# Mutating an antibody against a thioredoxin family protein

Our starting design is an antibody Fv that sits across strands and neighbouring loops and helices of a thioredoxin family protein from Lactobacillaceae. All three heavy-chain CDR loops reach the target, joined by light-chain CDR3. The structures and effects on binding are a prediction model's presumably sensible estimates, and none has been measured.

Target: MSTIDKTLTLINFENNWCAQCYTQRPIINKISHDFNSYLNVRVVNSDVHPEPAKKYNVYSAPSTILLRDGKIVEKITRFIDQSQLTTLIKYYL

Starting design: VH: QVQLQQWGAGLLKPSETLSLTCAVYGGSVSDYLWSWIRQPPGKGLEWIGEILNEDLIFYNPSLKSRVTMSVDTSKNQFSLKVSSVTAADTAVYFCARDENGKYELDVWGKGTTVTVSS VL: QSVLTQPPSASGTPGQRVSISCSGSSSNIGGRNVWWYQQLPGTAPKLLIFDNNKRPSGVPDRFSGSKSGTSASLAISGLRSEDEADYYCAAADNRIDEAVFGTGTKVTVL

A model of the two together, with the target as the first chain:
């Protein structure tokens, strides 16, 4: 394996009215740092870029989607703590 | 090491469509988000947009109505189109890799100079 | 619309230390990491500092970054003639959900 391909993408959806997003954001940042070699992380403000949320049928924040090879493998439409999110990411590695 | 090679037409007339392509070497276009950035002569950098795939595309709101980005996985390339160009679109255009999805642009193309005649 | 503000120029003689400020807001630098890019004349930008203060492989340790509140700073110690370039800070902005760049600083080595 000449490089480690980043086949996983985590999309975290926020909006301008999301109080729990402030609690979710440090967790997403920690995950992004810890899994940088395996994972792309994109935080989306759905009030500015509504199209990704629409395409993935995400209508609340905070929400987290894991994509593997471009396909949804997890969709979490609530706050998720670091331990739970770490477990899910490791399962799909 | 990932390297980017970019090309496209460098001289355009007003109202034409700018079309640029960036080829990815040493990695897969499917593995990262990819940005386009432009720099007008003597000025700073402006982010145009970013793409992972057809379902995850982000455009600069000020340019959104005129910009289209796409990925061609069979050719390992991604592309930018800017419609209805004017002299204000004269710039050097760069493609870049977003290493982590958070706008860390760690690999850049060498740039394509685009001039829109007046 | 959003932009990070930098001084338009900075200068020093070889061996000196030069600092470049980058002023933003709570929606960008205040809540997000800062990157720095070096653009040598006639070339593409190159990532110089990531995550506020970290250096990619190949970037000398005389380049350092820091962040405090809504501002960031790039320092170049032991200034060399090859450091003559334009320097840009950058950050994501949560309110407009895009990358924003600083206005750029031209460093001149005297």
């Amino acid at each position: 394996m000449s490089t480690i391909d980043k086949t996983l993408t985590l999309i975290n959806f926020e909006n301008n009215w999301c109080a729990q997003c402030y609690t979710q954001r440090p967790i997403i940042n920690k995950i992004s740092h810890d899994f940088n070699s395996y994972l792309n992380v994109r935080v989306v403000n759905s009030d500015v870029h509504p199209e990704p949320a629409k395409k993935y049928n995400v209508y609340s924040a905070p929400s987290t989607i894991l994509l593997r090879d471009g396909k949804i493998v997890e969709k979490i439409t609530r706050f998720i703590d670091q331990s739970q999110l770490t477990t899910l990411i490791k399962y799909y590695l | 090491q990932v390297q980017l090679q970019q090309w496209g037409a460098g001289l355009l007339k007003p109202s034409e469509t700018l079309s640029l392509t960036c080829a990815v070497y040493g990695g897969s276009v499917s593995d990262y988000l990819w940005s386009w950035i432009r720099q007008p002569p003597g000025k700073g950098l402006e982010w145009i947009g970013e793409i992972l795939n057809e379902d995850l595309i982000f455009y600069n709101p000020s340019l959104k109505s005129r910009v289209t980005m796409s990925v061609d996985t069979s050719k390992n390339q991604f592309s930018l189109k800017v419609s209805s160009v004017t002299a204000a679109d004269t710039a050097v255009y760069f493609c870049a890799r977003d290493e982590n999805g958070k706008y860390e642009l760690d690999v850049w193309g060498k740039g394509t100079t685009v001039t829109v005649s007046s | 619309q959003s932009v990070l503000t930098q001084p338009p120029s900075a200068s020093g003689t070889p061996g000196q230390r030069v600092s470049i400020s980058c002023s933003g807001s709570s929606s960008n630098i205040g809540g997000r990491n800062v990157w720095w890019y070096q653009q040598l004349p006639g070339t593409a930008p190159k990532l110089l500092i990531f995550d506020n203060n970290k250096r990619p492989s190949g970037v000398p340790d005389r380049f350092s970054g820091s962040k405090s509140g809504t501002s960031a700073s790039l320092a170049i110690s032991g200034l060399r003639s090859e450091d003559e370039a334009d320097y840009y800070c950058a950050a994501a902005d949560n309110r407009i959900d895009e990358a924003v760049f600083g206005t750029g600083t031209k460093v001149t080595v005297l």

Numbering runs sequentially along each chain. Antibody residues are marked heavy or light, and all others belong to the target.

Look first at target R42. Heavy E50 and light D97 form salt bridges with it, while heavy F58 and heavy Y103 lie against it. Near the target's N-terminus, heavy E99 pairs with K6.

## Trial 1: heavy D31→N / L33→F

Heavy D31 rests against K6 and the like-charged D5, and heavy L33 touches N40. Together, these mutations are expected to help greatly, and we keep both.

Heavy N31 hydrogen-bonds to D69 and the K6 backbone, while heavy F33 meets R42. Relief of charge repulsion and an aromatic ring beside arginine could both contribute.

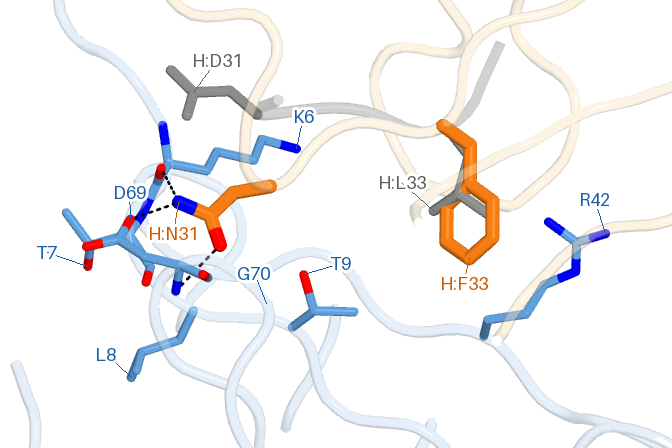
Heavy D31→N / L33→F near K6, R42 and D69, with old side chains gray, new ones orange and target residues blue. Dashes in these pictures mark polar contacts in a single prediction; the text counts only contacts that most of the models share.

## Trial 2: heavy N31→S / Y32→H

Heavy N31 bonds to K6 and D69, and heavy Y32 leans on D5 and K6. Predicted binding stays about level, so neither mutation is kept.

Both replacements still touch K6. The D69 bonds disappear, perhaps offset by a backbone bond between heavy N100 and V41.

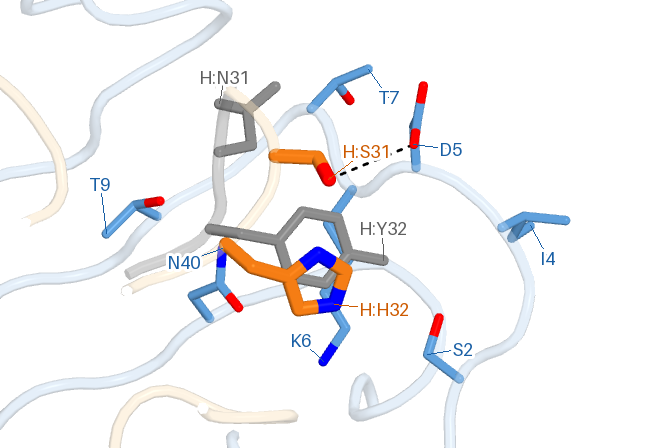
Heavy N31→S / Y32→H beside target D5, K6 and N40.

## Trial 3: heavy N100→V / G101→W

Heavy N100 only grazes the target, while heavy G101 bonds to R42 through its backbone. This pair is expected to hurt.

The tryptophan reaches I28, N29, V41 and V43, but heavy K102 loses its bond to S32 and heavy Y103 its packing against R42. Added bulk may unsettle the loop.

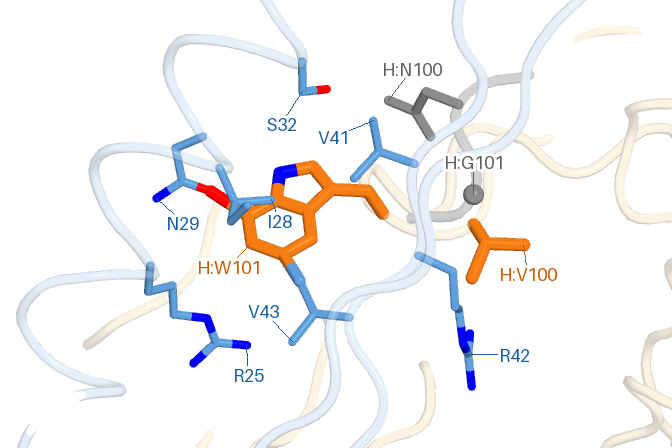
Heavy N100→V / G101→W near target I28, N29 and V41, with the old binder laid onto the new pose.

## Trial 4: heavy F33→N / E99→R

Heavy F33 lies against R42, and heavy E99 makes the salt bridge to K6. We expect the change to hurt.

The antibody shifts, and heavy N33 bonds to N40. Losing the ring or placing a positive charge by K6 could each be responsible.

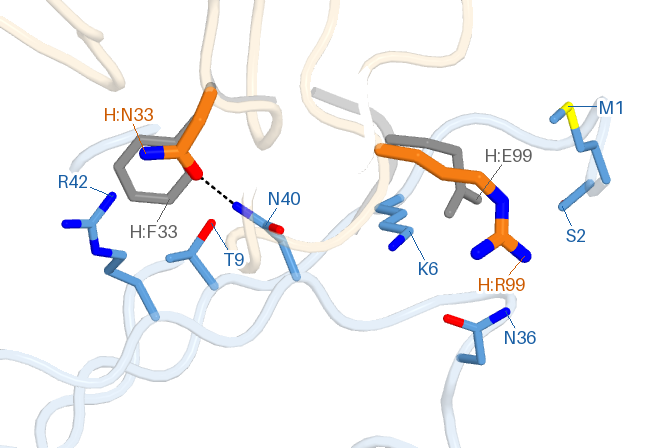
Heavy F33→N / E99→R with target K6, N40 and R42.

## Trial 5: heavy F58→W / light D97→W

Heavy F58 covers R42, V44, H49 and P52, while light D97 bonds to N45 and H49. Little difference is expected, and we keep neither.

Heavy W58 retains R42 and H49, and light W97 contacts V43, N45 and V48. A new salt bridge from heavy D98 to R42 may balance the lost bonds.

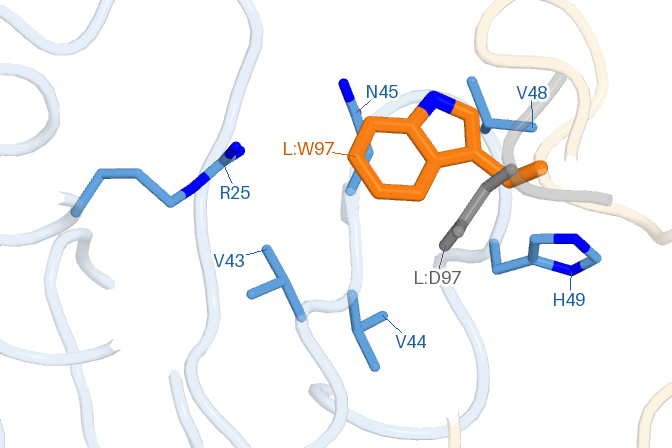
Light D97→W beside target V43, N45 and V48.

## Trial 6: heavy F33→M / D55→R / L56→Y

Heavy F33 touches R42, heavy D55 sits by K55, and heavy L56 nestles against I11, P52 and Y56. These mutations are expected to hurt badly.

The antibody moves to another surface, around D34 and F35. Arginine beside K55 and altered hydrophobic packing plausibly disfavor the original site.

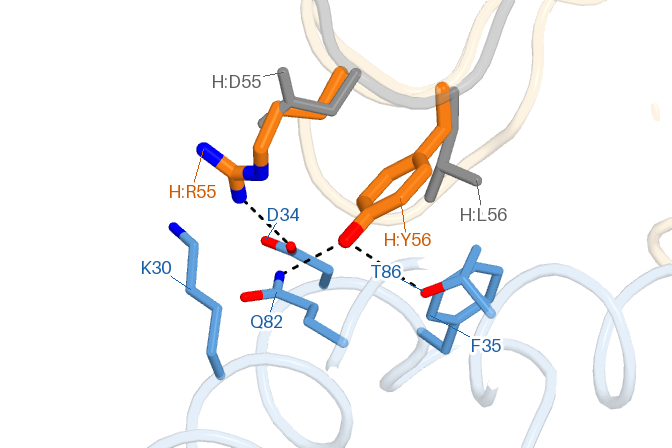
Heavy D55→R / L56→Y near target K30, D34 and F35, with the old binder laid onto the new pose.

## Trial 7: heavy G27→N / N100→D

Heavy G27 scarcely reaches D5, and heavy N100 brushes K6, N36, N40 and V41. The pair is expected to help and joins the best design so far.

Heavy N27 and heavy N31 now both hydrogen-bond to D5, while heavy D100 remains peripheral. That suggests the gain comes from engaging D5, though neither mutation is tested alone.

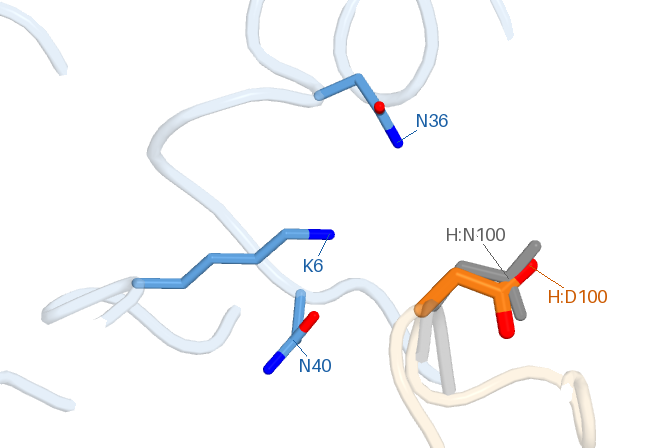
Heavy N100→D near target K6, N36 and N40.

## Trial 8: heavy F33→E / light D97→S

Heavy F33 contacts I11 and R42, and light D97 holds N45, V48 and H49. Replacing them is expected to hurt severely.

No reliable pose emerges, so there are no new contacts to explain the result.

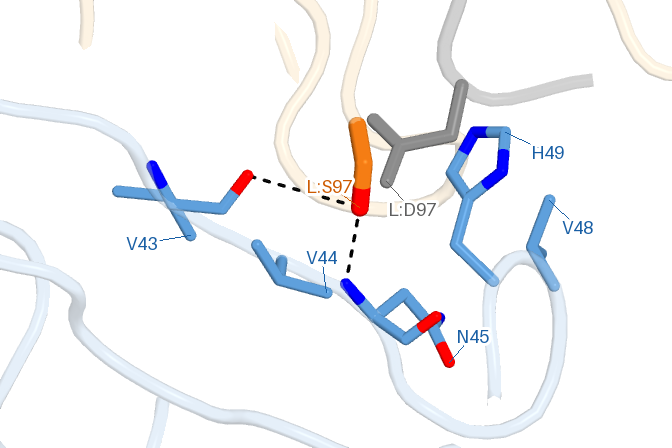
Light D97→S with target N45, V48 and H49.

## Trial 9: heavy N31→S / D100→N

Heavy N31 bonds to D5, while heavy D100 hardly meets the target. Predicted binding is essentially unchanged, and the best design so far stands.

Heavy S31 bonds to the K6 backbone, and heavy N100 pairs backbones with V41. Lost packing against D5 elsewhere may cancel those gains.

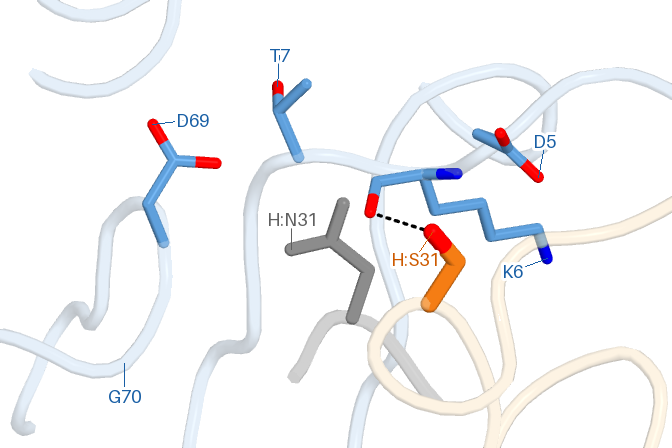
Heavy N31→S beside target D5, K6 and T7.

## Trial 10: heavy N31→W / N53→I

Heavy N31 bonds to D5, and heavy N53 to Y56 and the G70 backbone. We expect these mutations to hurt a great deal.

The tryptophan lies along D5, K6 and T7, and the isoleucine touches G70. Packing apparently makes a poor substitute for those side-chain hydrogen bonds.

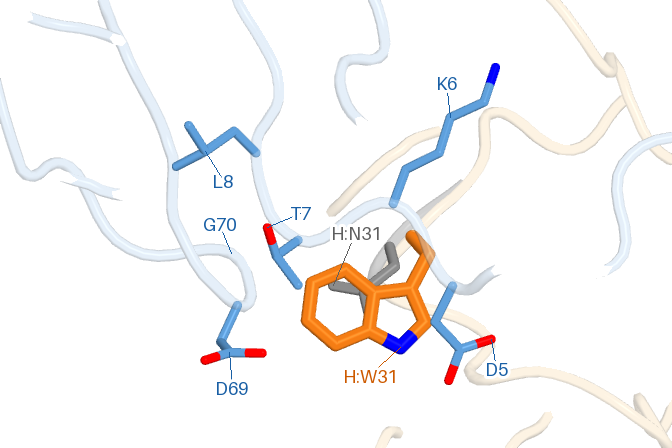
Heavy N31→W near target D5, K6 and T7.

## Trial 11: heavy R97→I / light D97→Y

Heavy R97 has no lasting target contact, whereas light D97 bonds to N45 and H49. The combination is expected to hurt sharply.

The pose is too uncertain to read. Since light position 97 accepts tryptophan in trial 5, we might suspect that heavy R97 supports its own loop.

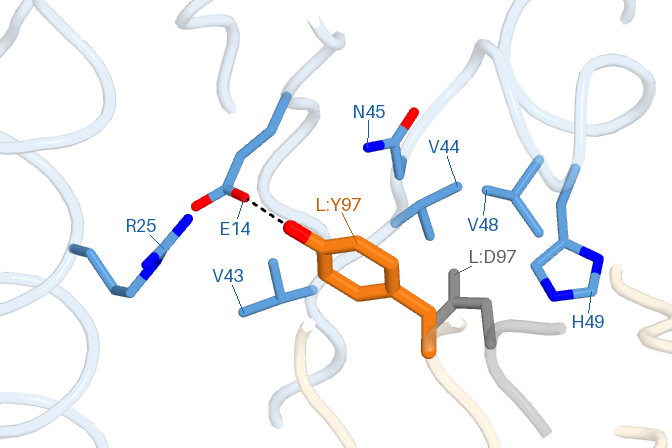
Light D97→Y with target N45, V48 and H49.

## Trial 12: heavy N31→S / heavy D100→N / light E98→A

Heavy N31 bonds to D5, heavy D100 skims the surface, and light E98 makes no consistent contact. This set is expected to help, and all three mutations carry forward.

The contact changes repeat trial 9, so the difference lies with light E98→A. The alanine has no steady contact either. Removing a charge might act indirectly, but the contacts do not explain it.

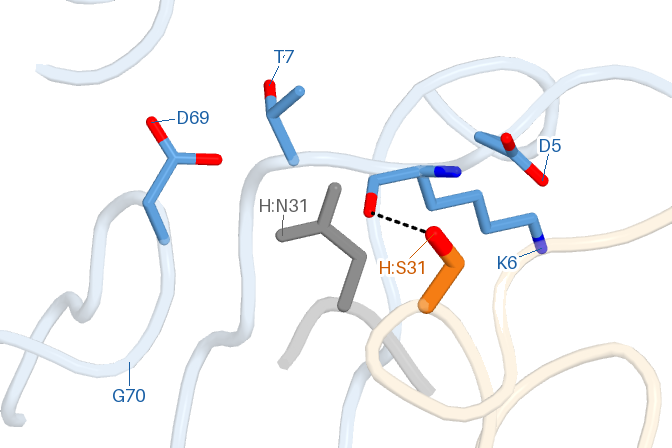
Heavy N31→S near target D5, K6 and D69.

## Trial 13: heavy S31→M / Y103→D

Heavy S31 touches D5 and K6, while heavy Y103 bonds to R42. No real change is expected, so we leave these aside.

The methionine keeps that packing, but heavy D103 lets go of the target. A salt bridge from light D97 to R42 may compensate.

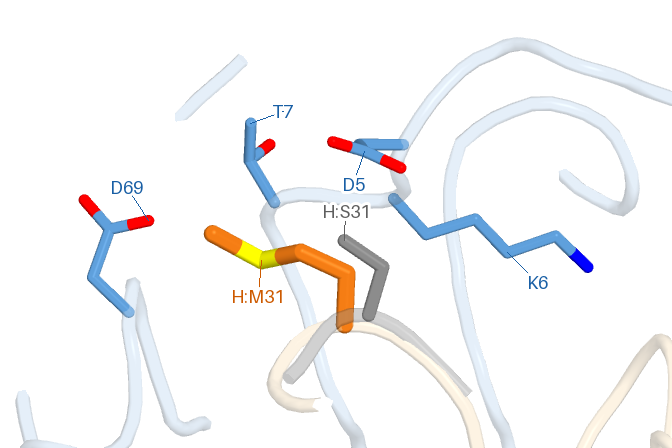
Heavy S31→M beside target D5 and K6.

## Trial 14: heavy E99→Q / N100→A

Heavy E99 pairs with K6 and bonds to N36, and heavy N100 bonds to V41. The predicted effect is neutral, and neither is adopted.

Glutamine gives up the salt bridge but still hydrogen-bonds to K6 and N36. Alanine preserves the backbone bond to V41, so both side chains seem replaceable.

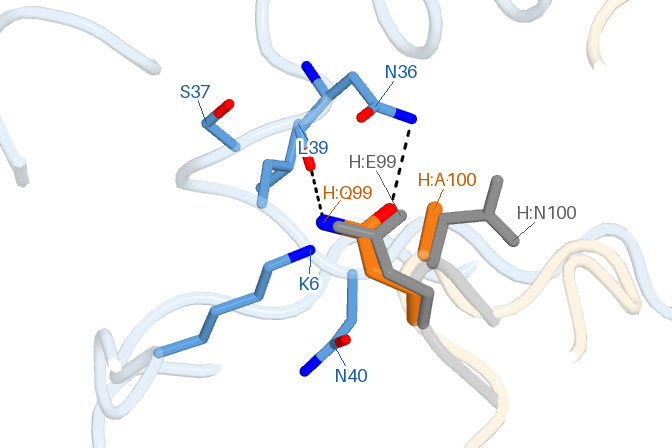
Heavy E99→Q / N100→A near target K6, N36 and N40.

## Trial 15: heavy S28→K / Y59→V

Heavy S28 and heavy Y59 bond through their backbones to D5 and H49, respectively. The pair is expected neither to help nor to hurt, and is not kept.

The lysine adds packing against D5. Both bonds survive, presumably because they need no particular side chain.

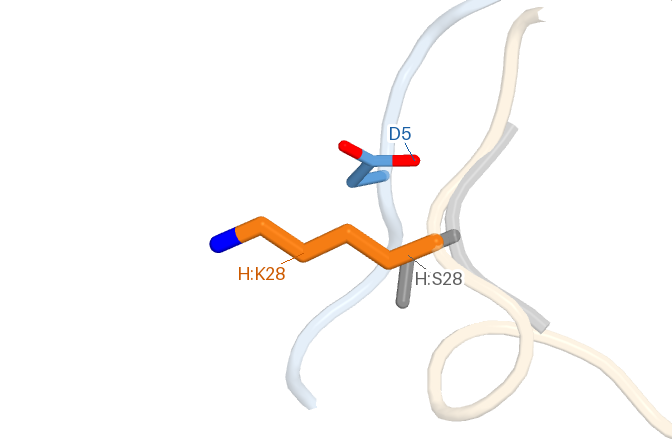
Heavy S28→K beside target D5.

## Trial 16: heavy S28→K / F33→Q / N100→D

Heavy S28 bonds to D5, heavy F33 rests on N40 and R42, and heavy N100 bonds to V41. Here the mutations are expected to hurt.

Heavy Q33 hydrogen-bonds to V41 and R42, while heavy D100 loses the backbone pairing. The other two mutations are tolerated in earlier trials, making the missing ring our likeliest cause.

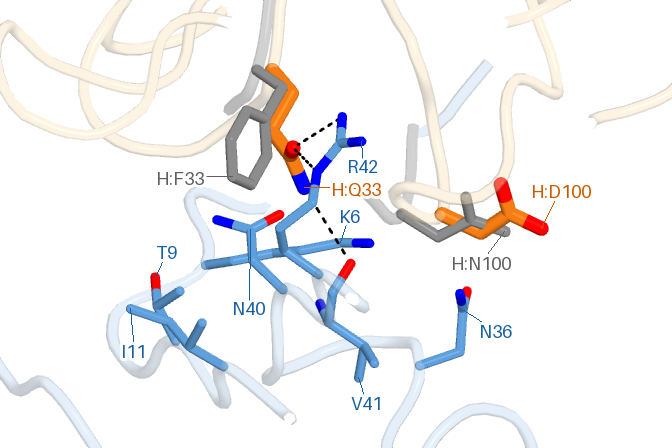
Heavy F33→Q / N100→D with target N40, V41 and R42.

## Trial 17: heavy F33→Y / R97→Q

Heavy F33 contacts N40 and R42, and heavy R97 now bonds to the S2 backbone. Changing both is expected to hurt greatly.

The tyrosine retains R42, but heavy Q97 loses S2, and heavy N27 loses its bonds to T3 and D5. The arginine may organize this region, though the added hydroxyl could also matter.

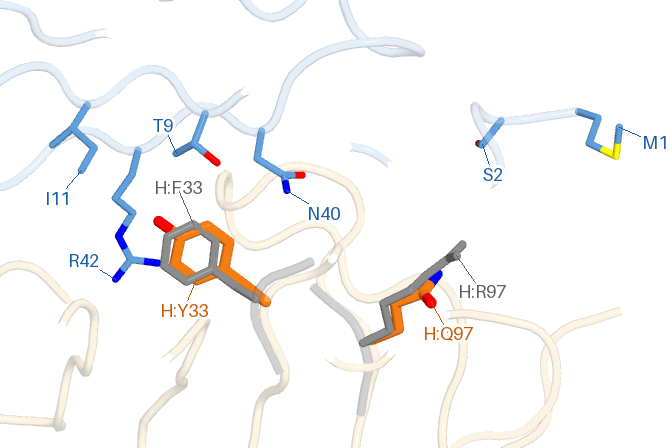
Heavy F33→Y / R97→Q near target S2, N40 and R42.

## The combined mutations and what the target wants

The overall best comes from trial 12 and is predicted to bind far better than the start. It carries heavy G27→N / D31→S / L33→F and light E98→A.

Final design: VH: QVQLQQWGAGLLKPSETLSLTCAVYGNSVSSYFWSWIRQPPGKGLEWIGEILNEDLIFYNPSLKSRVTMSVDTSKNQFSLKVSSVTAADTAVYFCARDENGKYELDVWGKGTTVTVSS VL: QSVLTQPPSASGTPGQRVSISCSGSSSNIGGRNVWWYQQLPGTAPKLLIFDNNKRPSGVPDRFSGSKSGTSASLAISGLRSEDEADYYCAAADNRIDAAVFGTGTKVTVL

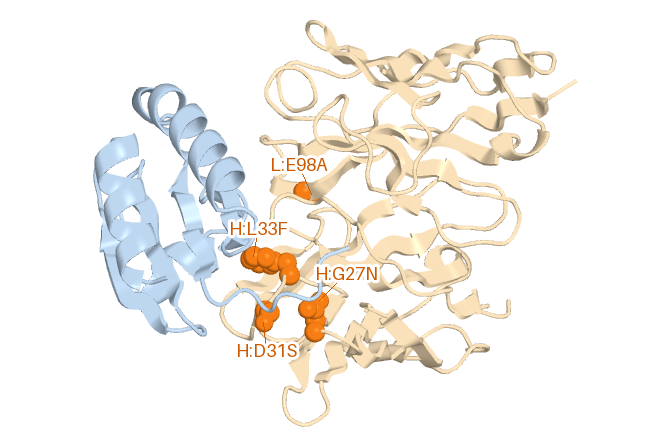
The final complex, with the target pale blue, the binder pale orange and side chains that differ from the start as orange spheres.

The predictions favor surrounding R42 with the acid of heavy E50 and aromatic rings at heavy 33 and 58. Phenylalanine looks best at heavy 33, where every replacement fares worse, although always alongside other mutations. Nearby, heavy L56 supplies hydrophobic packing, heavy D55 pairs with K55, and light D97 bonds to N45 and H49.

Around D5 and K6, they favor neutral polar residues at heavy 27 and 31, with methionine also tolerated at heavy 31. Heavy 99 accepts glutamate or glutamine, while heavy 28, 59 and 100 work mainly through their backbones. Alanine is preferred to glutamate at light 98.

Finally, the predictions suggest avoiding an acid or tryptophan at heavy 31, positive charge facing K6 or K55, extra bulk at heavy 101, and the loss of heavy R97.